# How a nanobody's side chains meet a NIPSNAP domain protein

The target is a NIPSNAP domain-containing protein from a Chloroflexota bacterium, and the sequence shown may be only one of its domains. The binder is a nanobody, a single antibody domain that reaches its target mainly through three loops: CDR1, CDR2 and CDR3. Every structure and every outcome here is computed by a predictive model, and no experiment has tested them.

Target sequence: MAIVHRRTFFGKPGEGDKIIALLKQGEKLFIKFGMKYKARILSDYNSGRTDRIIWEWEVSSLGQLDADMEKAMKDPKAGAEFGAWFGKLTPLITHAEVDNLAVK

Starting binder sequence: QVQLQESGGGLVQAGGSLRLSCAASAADIRAYAMGWYRQAPGKERAAAAAAGWDGTTKAADSVKGRFTISRDNAKNTVYLQMNSLKPEDTAVYYCAAKYFFSTEYRYWGQGTQVTVSS

Backbone model:
Amino acid sequence: MAIVHRRTFFGKPGEGDKIIALLKQGEKLFIKFGMKYKARILSDYNSGRTDRIIWEWEVSSLGQLDADMEKAMKDPKAGAEFGAWFGKLTPLITHAEVDNLAVK
Amino acid sequence: QVQLQESGGGLVQAGGSLRLSCAASAADIRAYAMGWYRQAPGKERAAAAAAGWDGTTKAADSVKGRFTISRDNAKNTVYLQMNSLKPEDTAVYYCAAKYFFSTEYRYWGQGTQVTVSS
């Protein structure tokens, strides 16, 4: 069974494009440390949800995410680089939401 | 691997205030959701407050309005401000961390005792 781990970033007004660019950088960063998943970045298309950006990963289980991150974080460079990346992202958003969705 | 060290516990009279600190090391807390849990004698460990990686915060209903979690990323430290303390707040308080996408807290401090006298 596949799980879609979806994060919705609620961008501050006008920050959507910056969020998209940072997520593309984040995807490369996560892959660098061994976290490569079937992923996509989605933005609003004519439904008025400006600056709302979705990042989805398809994984075999939530335990896979935990195990992969634990392995990555054994390298101190990973923690520093993830921390710096989150530091750039957090000021662009008001909050984020997570959904874990089963693929039927 | 992030390591967590609580401090600031102690004995306080009912109605008083106390501020707990959780110093993190070996990792940058910006990559983590952080939380405070507590365990009263004879009870299971229960959530008291949480701070998401995104800066949002939540508090358990039993402490809402009295406890406030905050984080200082520059100091790699998380705080729990506890006001209007009651004897039922007596517990060991634990700092906890999980990865931003994780559903489970994986890293825990050793705990700090808070005792509220009547």
């Amino acid at each position: 069974m596949a799980i879609v781990h979806r994060r919705t970033f609620f961008g501050k007004p006008g920050e959507g494009d910056k969020i998209i660019a940072l997520l593309k950088q984040g995807e490369k960063l996560f892959i660098k440390f061994g976290m490569k998943y079937k992923a996509r970045i989605l933005s609003d298309y004519n439904s008025g949800r400006t600056d709302r950006i979705i990042w989805e990963w398809e994984v075999s289980s939530l335990g896979q995410l935990d195990a992969d991150m634990e392995k990555a974080m054994k390298d101190p460079k990973a923690g520093a680089e993830f921390g710096a990346w989150f530091g750039k992202l957090t000021p662009l958003i008001t909050h984020a939401e997570v959904d874990n969705l089963a693929v039927k | 691997q992030v390591q967590l060290q609580e401090s600031g516990g102690g004995l306080v009279q009912a109605g008083g205030s106390l501020r707990l600190s959780c110093a993190a090391s070996a990792a940058d807390i910006r990559a983590y959701a952080m939380g405070w849990y507590r365990q009263a004698p004879g009870k299971e460990r229960a959530a008291a407050a949480a701070a998401g990686w995104d800066g949002t915060t939540k508090a358990a209903d039993s402490v809402k309005g009295r406890f406030t979690i905050s984080r200082d990323n520059a100091k790699n430290t998380v705080y729990l401000q506890m006001n209007s303390l009651k004897p039922e707040d007596t517990a060991v308080y634990y700092c906890a961390a999980k990865y931003f996408f994780s559903t489970e807290y994986r890293y825990w401090g050793q705990g700090t005792q808070v005792t509220v006298s009547s």

Residues are numbered sequentially along each chain. In the starting model, the binder faces a patch built from target helices and strands. Much of it is greasy: F30, M69, M73, F82, F86 and L89 lie there, with charged or polar residues such as R7, D66, E70 and H95 among them.

CDR1 sits near the target's G83, where the binder's R30 side chain hydrogen-bonds to the backbone. A31 touches F86 and Y32 touches M73. In CDR2, W53 rests among the target's F9, F86, L89, I93 and A96, while D54 and T56 meet H95. D54 also hydrogen-bonds to the backbone of A96.

CDR3 covers the rest. Y99 lies against the target's M69, E70 and M73; F100 against R7, F30, M69 and F86; F101 against H5, M35, L65 and M69. S102 hydrogen-bonds to D66, E104 places a like charge near that same D66, and R106 forms a salt bridge with E70.

Each variant below is compared with the parent, the best design so far. The first parent is the starting design.

## T103S

T103, in CDR3, makes only light contact with the target's L62 and N100. Compare the T103S variant with the parent: which is predicted to bind the target more tightly?

Neither; the two look equivalent in the predictions, and the parent stays. S103 has no lasting contact with the target. Serine is threonine without one methyl group, so the edit probably removes little that the interface was using.

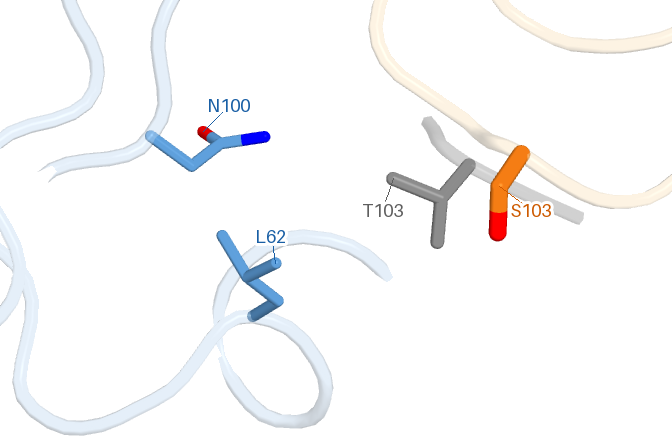
Close-up of T103S, with the old side chain in gray, the new one in orange and the target's L62 and N100 in blue. These views use one predicted model apiece and draw its polar contacts as dashes; a bond that most other predictions lack is treated as absent in the text.

## Y32M

Y32 in CDR1 lies against the target's M73. Could Y32M cost the binder some of its predicted grip on the target?

No, the predicted grip stays about as before, and the parent is kept. M32 finds no stable partner on the target. Elsewhere, the binder's F101 gains R7 and F30 but leaves M35, T103 meets L62, and S102 loses its hydrogen bond to D66. These gains and losses may roughly cancel, which would fit a tie.

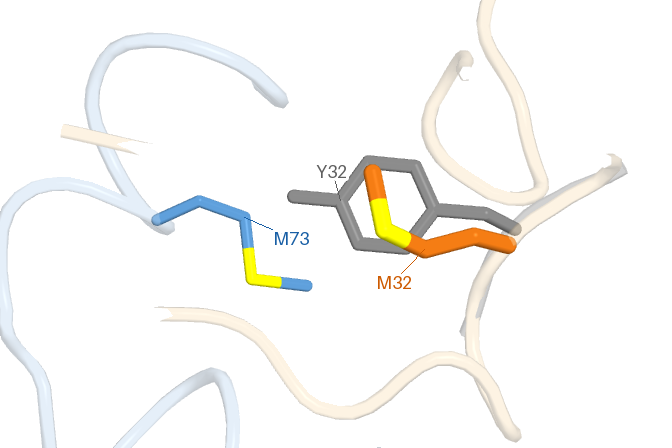
Close-up of Y32M beside the target's M73.

## A31P + F101D

Two edits arrive together. A31 in CDR1 touches the target's F86, and F101 in CDR3 sits among H5, M35, L65 and M69. Could I trouble you to assess whether A31P + F101D is predicted to make this a better or a worse binder?

A better binder, according to the model, and this variant becomes the parent. P31 now meets F82 and G83 as well as F86. D101 hydrogen-bonds to H5 and forms a salt bridge with R7, while D28 loses its contact with G83. An acid facing the positively charged R7 is a plausible source of the gain, but this variant alone cannot divide the credit between the two edits.

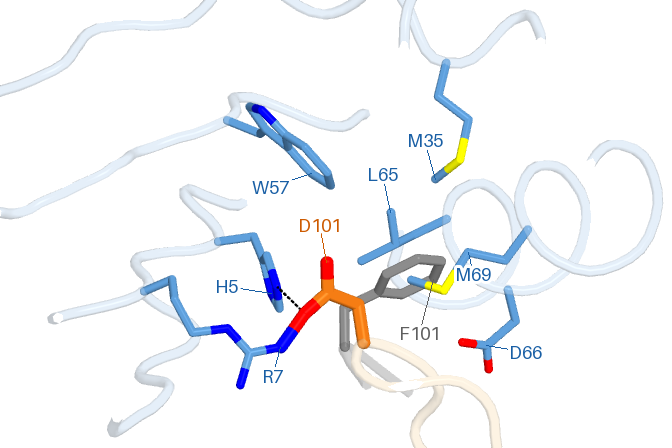
Close-up of F101D, with the target's H5, R7, M35, W57, L65, D66 and M69.

## D54Y + R106I

D54 in CDR2 touches the target's H95 and hydrogen-bonds to the backbone of A96. R106 in CDR3 holds a salt bridge with E70. Compare the D54Y + R106I variant with the parent: which is predicted to bind more tightly?

The parent does, by a large margin, and it stays in place. The model cannot settle the variant against the target, so its new contacts can't be read. Both edits remove a charge, and isoleucine cannot form a salt bridge with E70. That may contribute, though the pair doesn't show which edit does more harm.

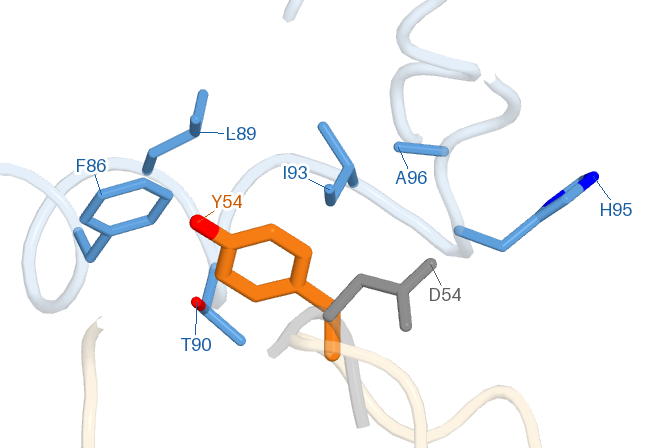
Close-up of D54Y laid onto the earlier design's pose, near the target's F86, L89, T90, I93, H95 and A96.

## P31L

P31, now part of the parent, lies against the target's F82, G83 and F86. Could P31L cost the binder some of its predicted grip?

Yes, the predicted grip loosens greatly, and P31 is retained. The model gives no dependable placement for this variant, so L31 has no contacts to interpret. Leucine is hydrophobic too, so a simple loss of greasiness doesn't account for the drop. The contacts leave the cause open.

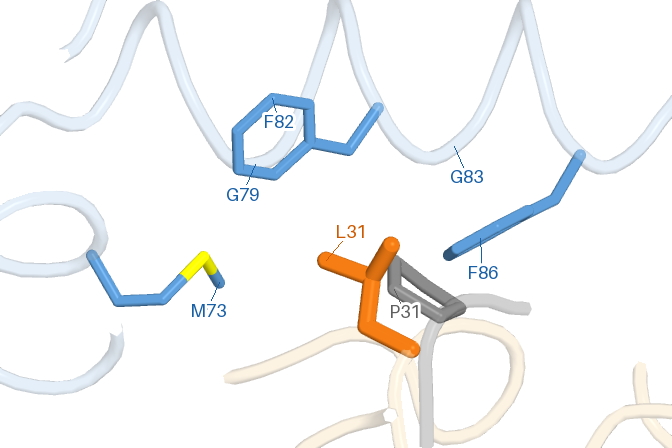
Close-up of P31L, with the target's M73, G79, F82, G83 and F86.

## Y32Q + T56S

Y32 touches the target's M73, and T56 in CDR2 touches H95. Could I trouble you to judge whether Y32Q + T56S is expected to give a better or a worse binder?

A much worse binder, by prediction, so the parent is unchanged. Again the variant has no reliable modelled position on the target. Glutamine is a polar replacement beside the greasy M73, which may be a poor match, but T56S came along with it and the two effects can't be separated.

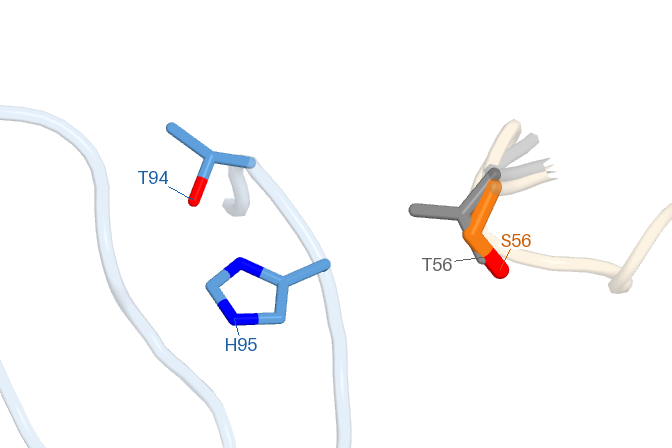
Close-up of T56S laid onto the earlier design's pose, near the target's T94 and H95.

## F100W

In the current parent, F100 in CDR3 lies against the target's F30 and F86. Compare the F100W variant with the parent: which does the model expect to bind more tightly?

The F100W variant, and it becomes the new parent. W100 touches R7 and M69 in addition to F30 and F86. Tryptophan has a larger aromatic surface than phenylalanine, which probably lets it cover more of this largely greasy site.

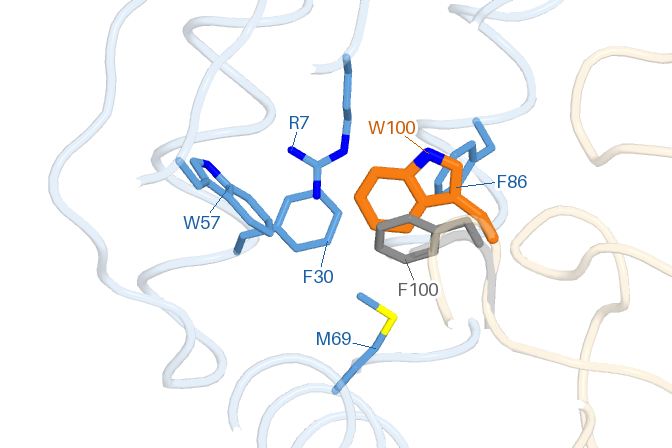
Close-up of F100W among the target's R7, F30, W57, M69 and F86.

## D101F

D101 holds a hydrogen bond to the target's H5 and a salt bridge with R7. This edit restores the phenylalanine of the starting design, now with P31 and W100 in place. Could D101F cost the binder some of its predicted grip?

Yes, the predicted grip loosens, and D101 stays. F101 lies against H5, L65, D66 and M69, and the binder's W100 picks up W57. The new contacts apparently don't repay the lost charge pairing with R7. Because D101F is the only edit here, it supports aspartate at this position in this parent.

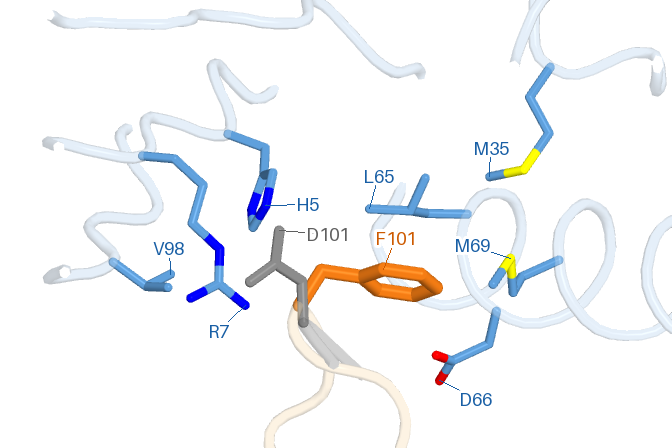
Close-up of D101F, with the target's H5, R7, M35, L65, D66, M69 and V98.

## T56S + S102D

T56 touches the target's H95, while S102 in CDR3 hydrogen-bonds to D66. Could I trouble you to say whether T56S + S102D is predicted to yield a better or a worse binder?

A far worse binder in the model's view; the parent remains. S56 keeps no stable contact, and D102 brings a negative charge close to the negatively charged D66. Repulsion between the two acids is a likely part of the loss, although T56S may add to it.

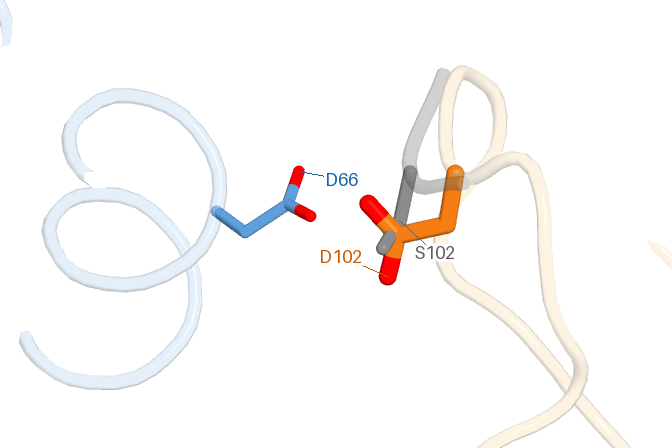
Close-up of S102D beside the target's D66.

## D54E

D54 touches the target's H95 and hydrogen-bonds to the backbone of A96. Glutamate keeps the negative charge on a longer side chain. Compare the D54E variant with the parent: which is predicted to hold the target more tightly?

The parent does, and it carries on. E54 still meets H95 and also reaches I93, but the hydrogen bond to A96 is gone. The extra length probably doesn't suit that bond, so keeping the charge isn't enough.

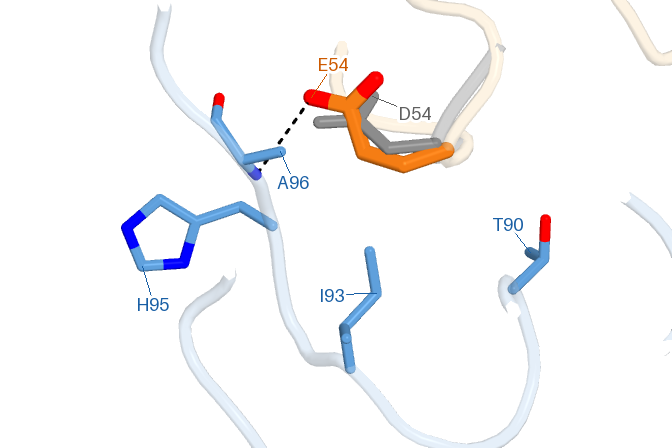
Close-up of D54E near the target's T90, I93, H95 and A96.

## W100Y

W100 lies against the target's R7, F30, M69 and F86. Could W100Y cost the binder some of its predicted grip?

Yes, a great deal of it, and W100 is kept. Y100 touches only R7 and F86, leaving F30 and M69 without this partner. Tyrosine is aromatic but smaller and more polar than tryptophan, so it probably fills this greasy surface less well.

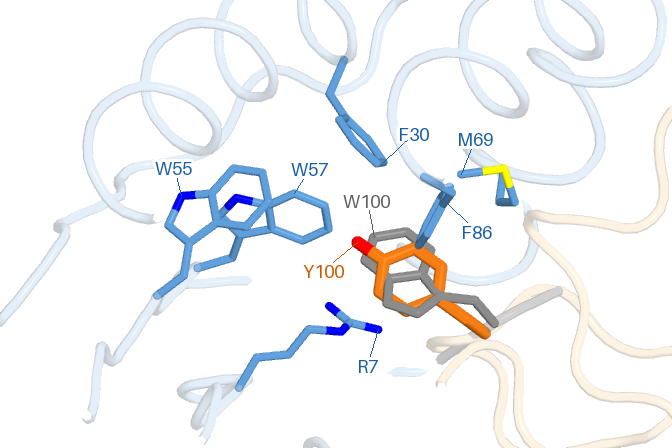
Close-up of W100Y among the target's R7, F30, W55, W57, M69 and F86.

## D54N

Position 54 comes up again, with D54 still touching H95 and bonded to the backbone of A96. Asparagine is close to aspartate in size but carries no charge. Could I trouble you to assess whether D54N is predicted to make the binder better or worse?

Far worse, by the model's estimate, so D54 remains. N54 makes only faint contact with the target's T90, I93, H95 and A96, and the binder's W100 loses M69. With size nearly unchanged, the missing negative charge is a reasonable suspect.

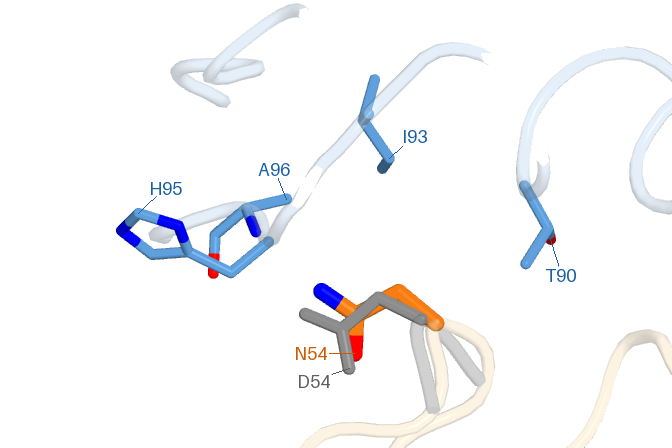
Close-up of D54N near the target's T90, I93, H95 and A96.

## Y99F + D101F

Y99 in CDR3 lies against the target's M69, E70 and M73. D101 hydrogen-bonds to H5 and pairs with R7. Compare the Y99F + D101F variant with the parent: which is predicted to bind more tightly?

The parent does, and neither edit is carried forward. F99 keeps the same three neighbors as Y99. F101 settles among H5, M35, L65, D66 and M69, and W100 gains W57. D101F was also predicted to be worse by itself, so the lost pairing with R7 probably matters here too. The effect of Y99F stays hidden in this pair.

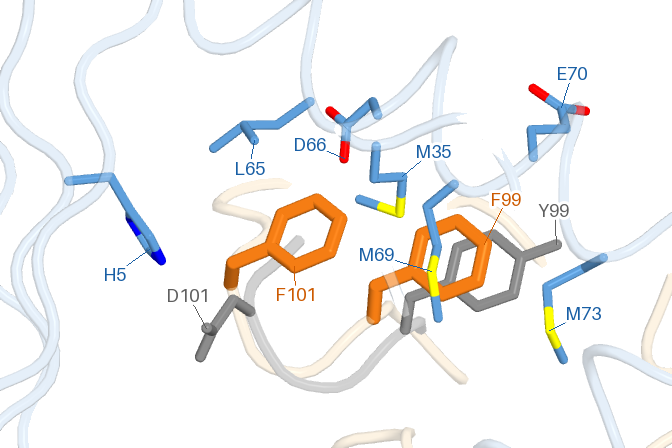
Close-up of Y99F and D101F, with the target's H5, M35, L65, D66, M69, E70 and M73.

## Y99D

Y99 still touches the target's M69, E70 and M73. Could Y99D cost the binder some of its predicted grip?

Yes, the predicted grip loosens, and the parent stands. D99 keeps only M69. A small, charged side chain is a poor match for the methionines, and it is also likely to be unwelcome near the acidic E70.

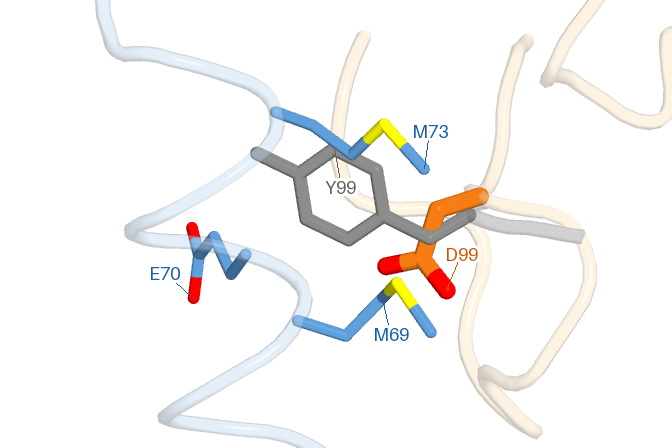
Close-up of Y99D beside the target's M69, E70 and M73.

## W100Q + R106Y

W100 covers the target's R7, F30, M69 and F86, and R106 forms a salt bridge with E70. Could I trouble you to decide whether W100Q + R106Y is expected to give a better or a worse binder?

A far worse binder, the model suggests, and the parent is retained. The variant's placement is too uncertain for its contacts to be trusted. Glutamine lacks the broad aromatic surface of W100, which may well hurt, but the simultaneous loss of R106's charge prevents a clean assignment.

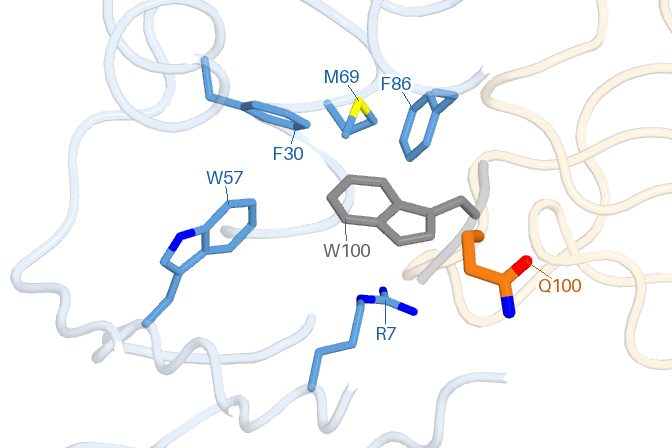
Close-up of W100Q, with the target's R7, F30, W57, M69 and F86.

## D28S

D28, in CDR1, has only light contact with the target's G79 and G83. Compare the D28S variant with the parent: which is predicted to bind more tightly?

The parent does, by a wide margin, so D28 stays. S28 has no lasting contact, and nearby R30 loses its hydrogen bond to the backbone of G83, while W53 gains T90. The loss at R30 may be part of the answer, but D28's own light contacts don't explain so large a drop.

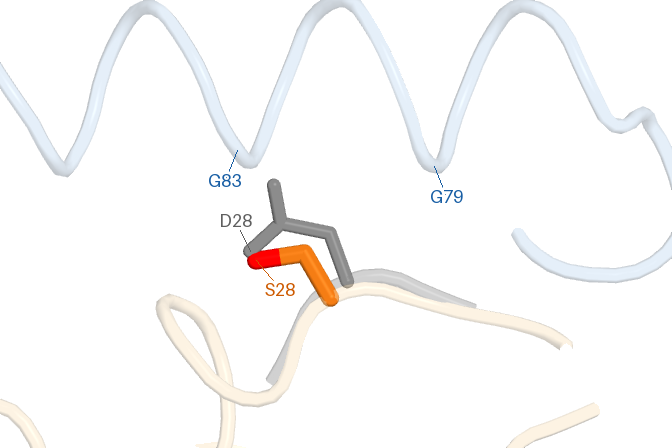
Close-up of D28S beside the target's G79 and G83.

## Y99F

Y99 lies against the target's M69, E70 and M73. The edit removes its hydroxyl group, this time with D101 left in place. Could Y99F cost the binder some of its predicted grip?

No, the predicted grip tightens, and F99 joins the parent. F99 meets F30, M69, M73, F82 and F86, and no longer touches E70. W100 gains W55 and W57, and T103's backbone hydrogen-bonds to D66, though D101 packs less closely against H5. A ring without a polar hydroxyl probably suits these greasy neighbors better.

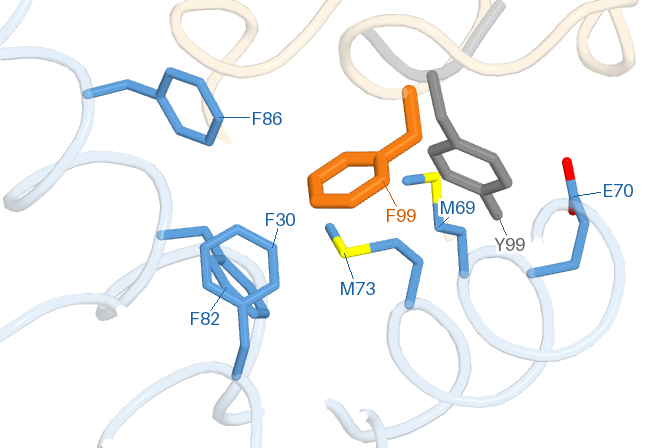
Close-up of Y99F among the target's F30, M69, E70, M73, F82 and F86.

## Y107F

Y107, near the end of CDR3, hydrogen-bonds to the target's E70. This edit also takes a hydroxyl group from a tyrosine. Could I trouble you to assess whether Y107F is predicted to make a better or a worse binder?

A worse binder, by prediction, and Y107 is kept. F107 has no stable contact with the target. P31 gains M73, but F99 leaves F30, F82 and F86 and turns up against E70. Phenylalanine cannot replace the hydrogen bond to E70, which is a likely reason for the loss.

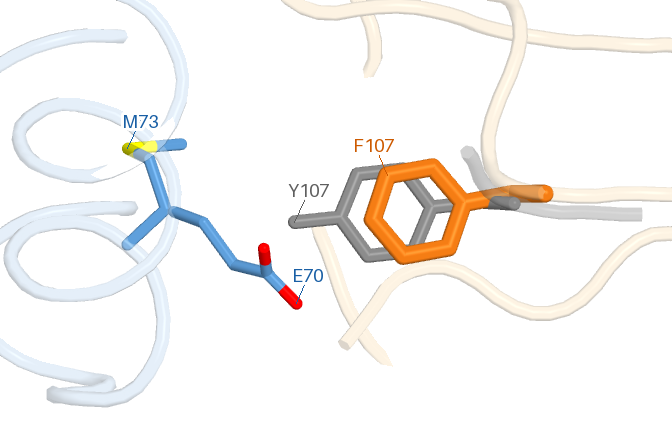
Close-up of Y107F near the target's E70 and M73.

## The best design and what the target wants

The best design overall is the parent left standing after Y107F. It differs from the starting design by A31P, Y99F, F100W and F101D, and it is predicted to bind far better than that start.

Final binder sequence: QVQLQESGGGLVQAGGSLRLSCAASAADIRPYAMGWYRQAPGKERAAAAAAGWDGTTKAADSVKGRFTISRDNAKNTVYLQMNSLKPEDTAVYYCAAKFWDSTEYRYWGQGTQVTVSS

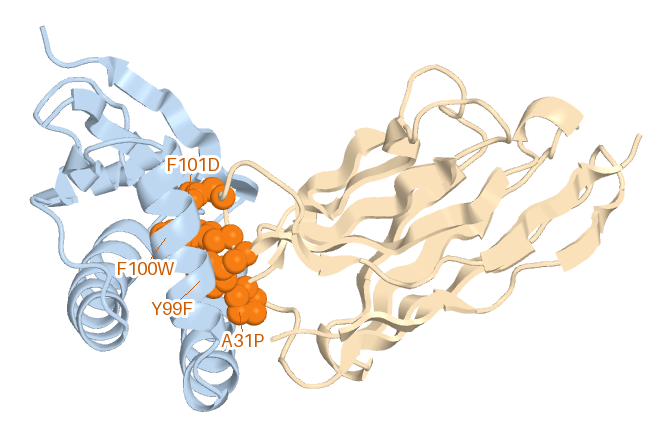
The whole final complex, with the target in pale blue, the binder in pale orange and the side chains that differ from the start as orange spheres.

The predictions favor a greasy, aromatic center in CDR3. Position 100 wants a large aromatic side chain: tryptophan is preferred to phenylalanine, and tyrosine does poorly. In the final model, W100 lies among the target's R7, F30, W55, W57, M69 and F86. Position 99 also wants an aromatic ring, preferably without a hydroxyl, and an acid there is best avoided. W53 in CDR2 adds broad contact with the greasy surface, but no variant tests it.

Around that center, the predictions favor well-matched polar contacts. Position 101 suits an aspartate, which can pair with the target's R7 and hydrogen-bond to H5. Position 54 also wants aspartate: neither the longer glutamate nor the uncharged asparagine serves as well. Position 107 favors tyrosine, whose hydrogen bond to E70 phenylalanine cannot make. The value of a hydroxyl therefore depends on its neighbors, since losing one helps at 99 and hurts at 107.

In CDR1, the predictions favor keeping D28, even though its contacts don't fully explain why. Proline at 31 is clearly preferred to leucine, but its advantage over the original alanine was never separated from F101D.

Other lessons are less certain. R106 looks useful opposite the acidic E70, yet it changed only alongside other edits. The same is true of T56. An added acid at 102, close to D66, is probably a poor choice, though that too was tested only in a pair. Position 32 tolerated methionine in the starting design, while glutamine appeared only in a failing pair. Position 103 tolerated serine there as well, but in the final model T103 hydrogen-bonds to D66, so that tolerance may no longer hold.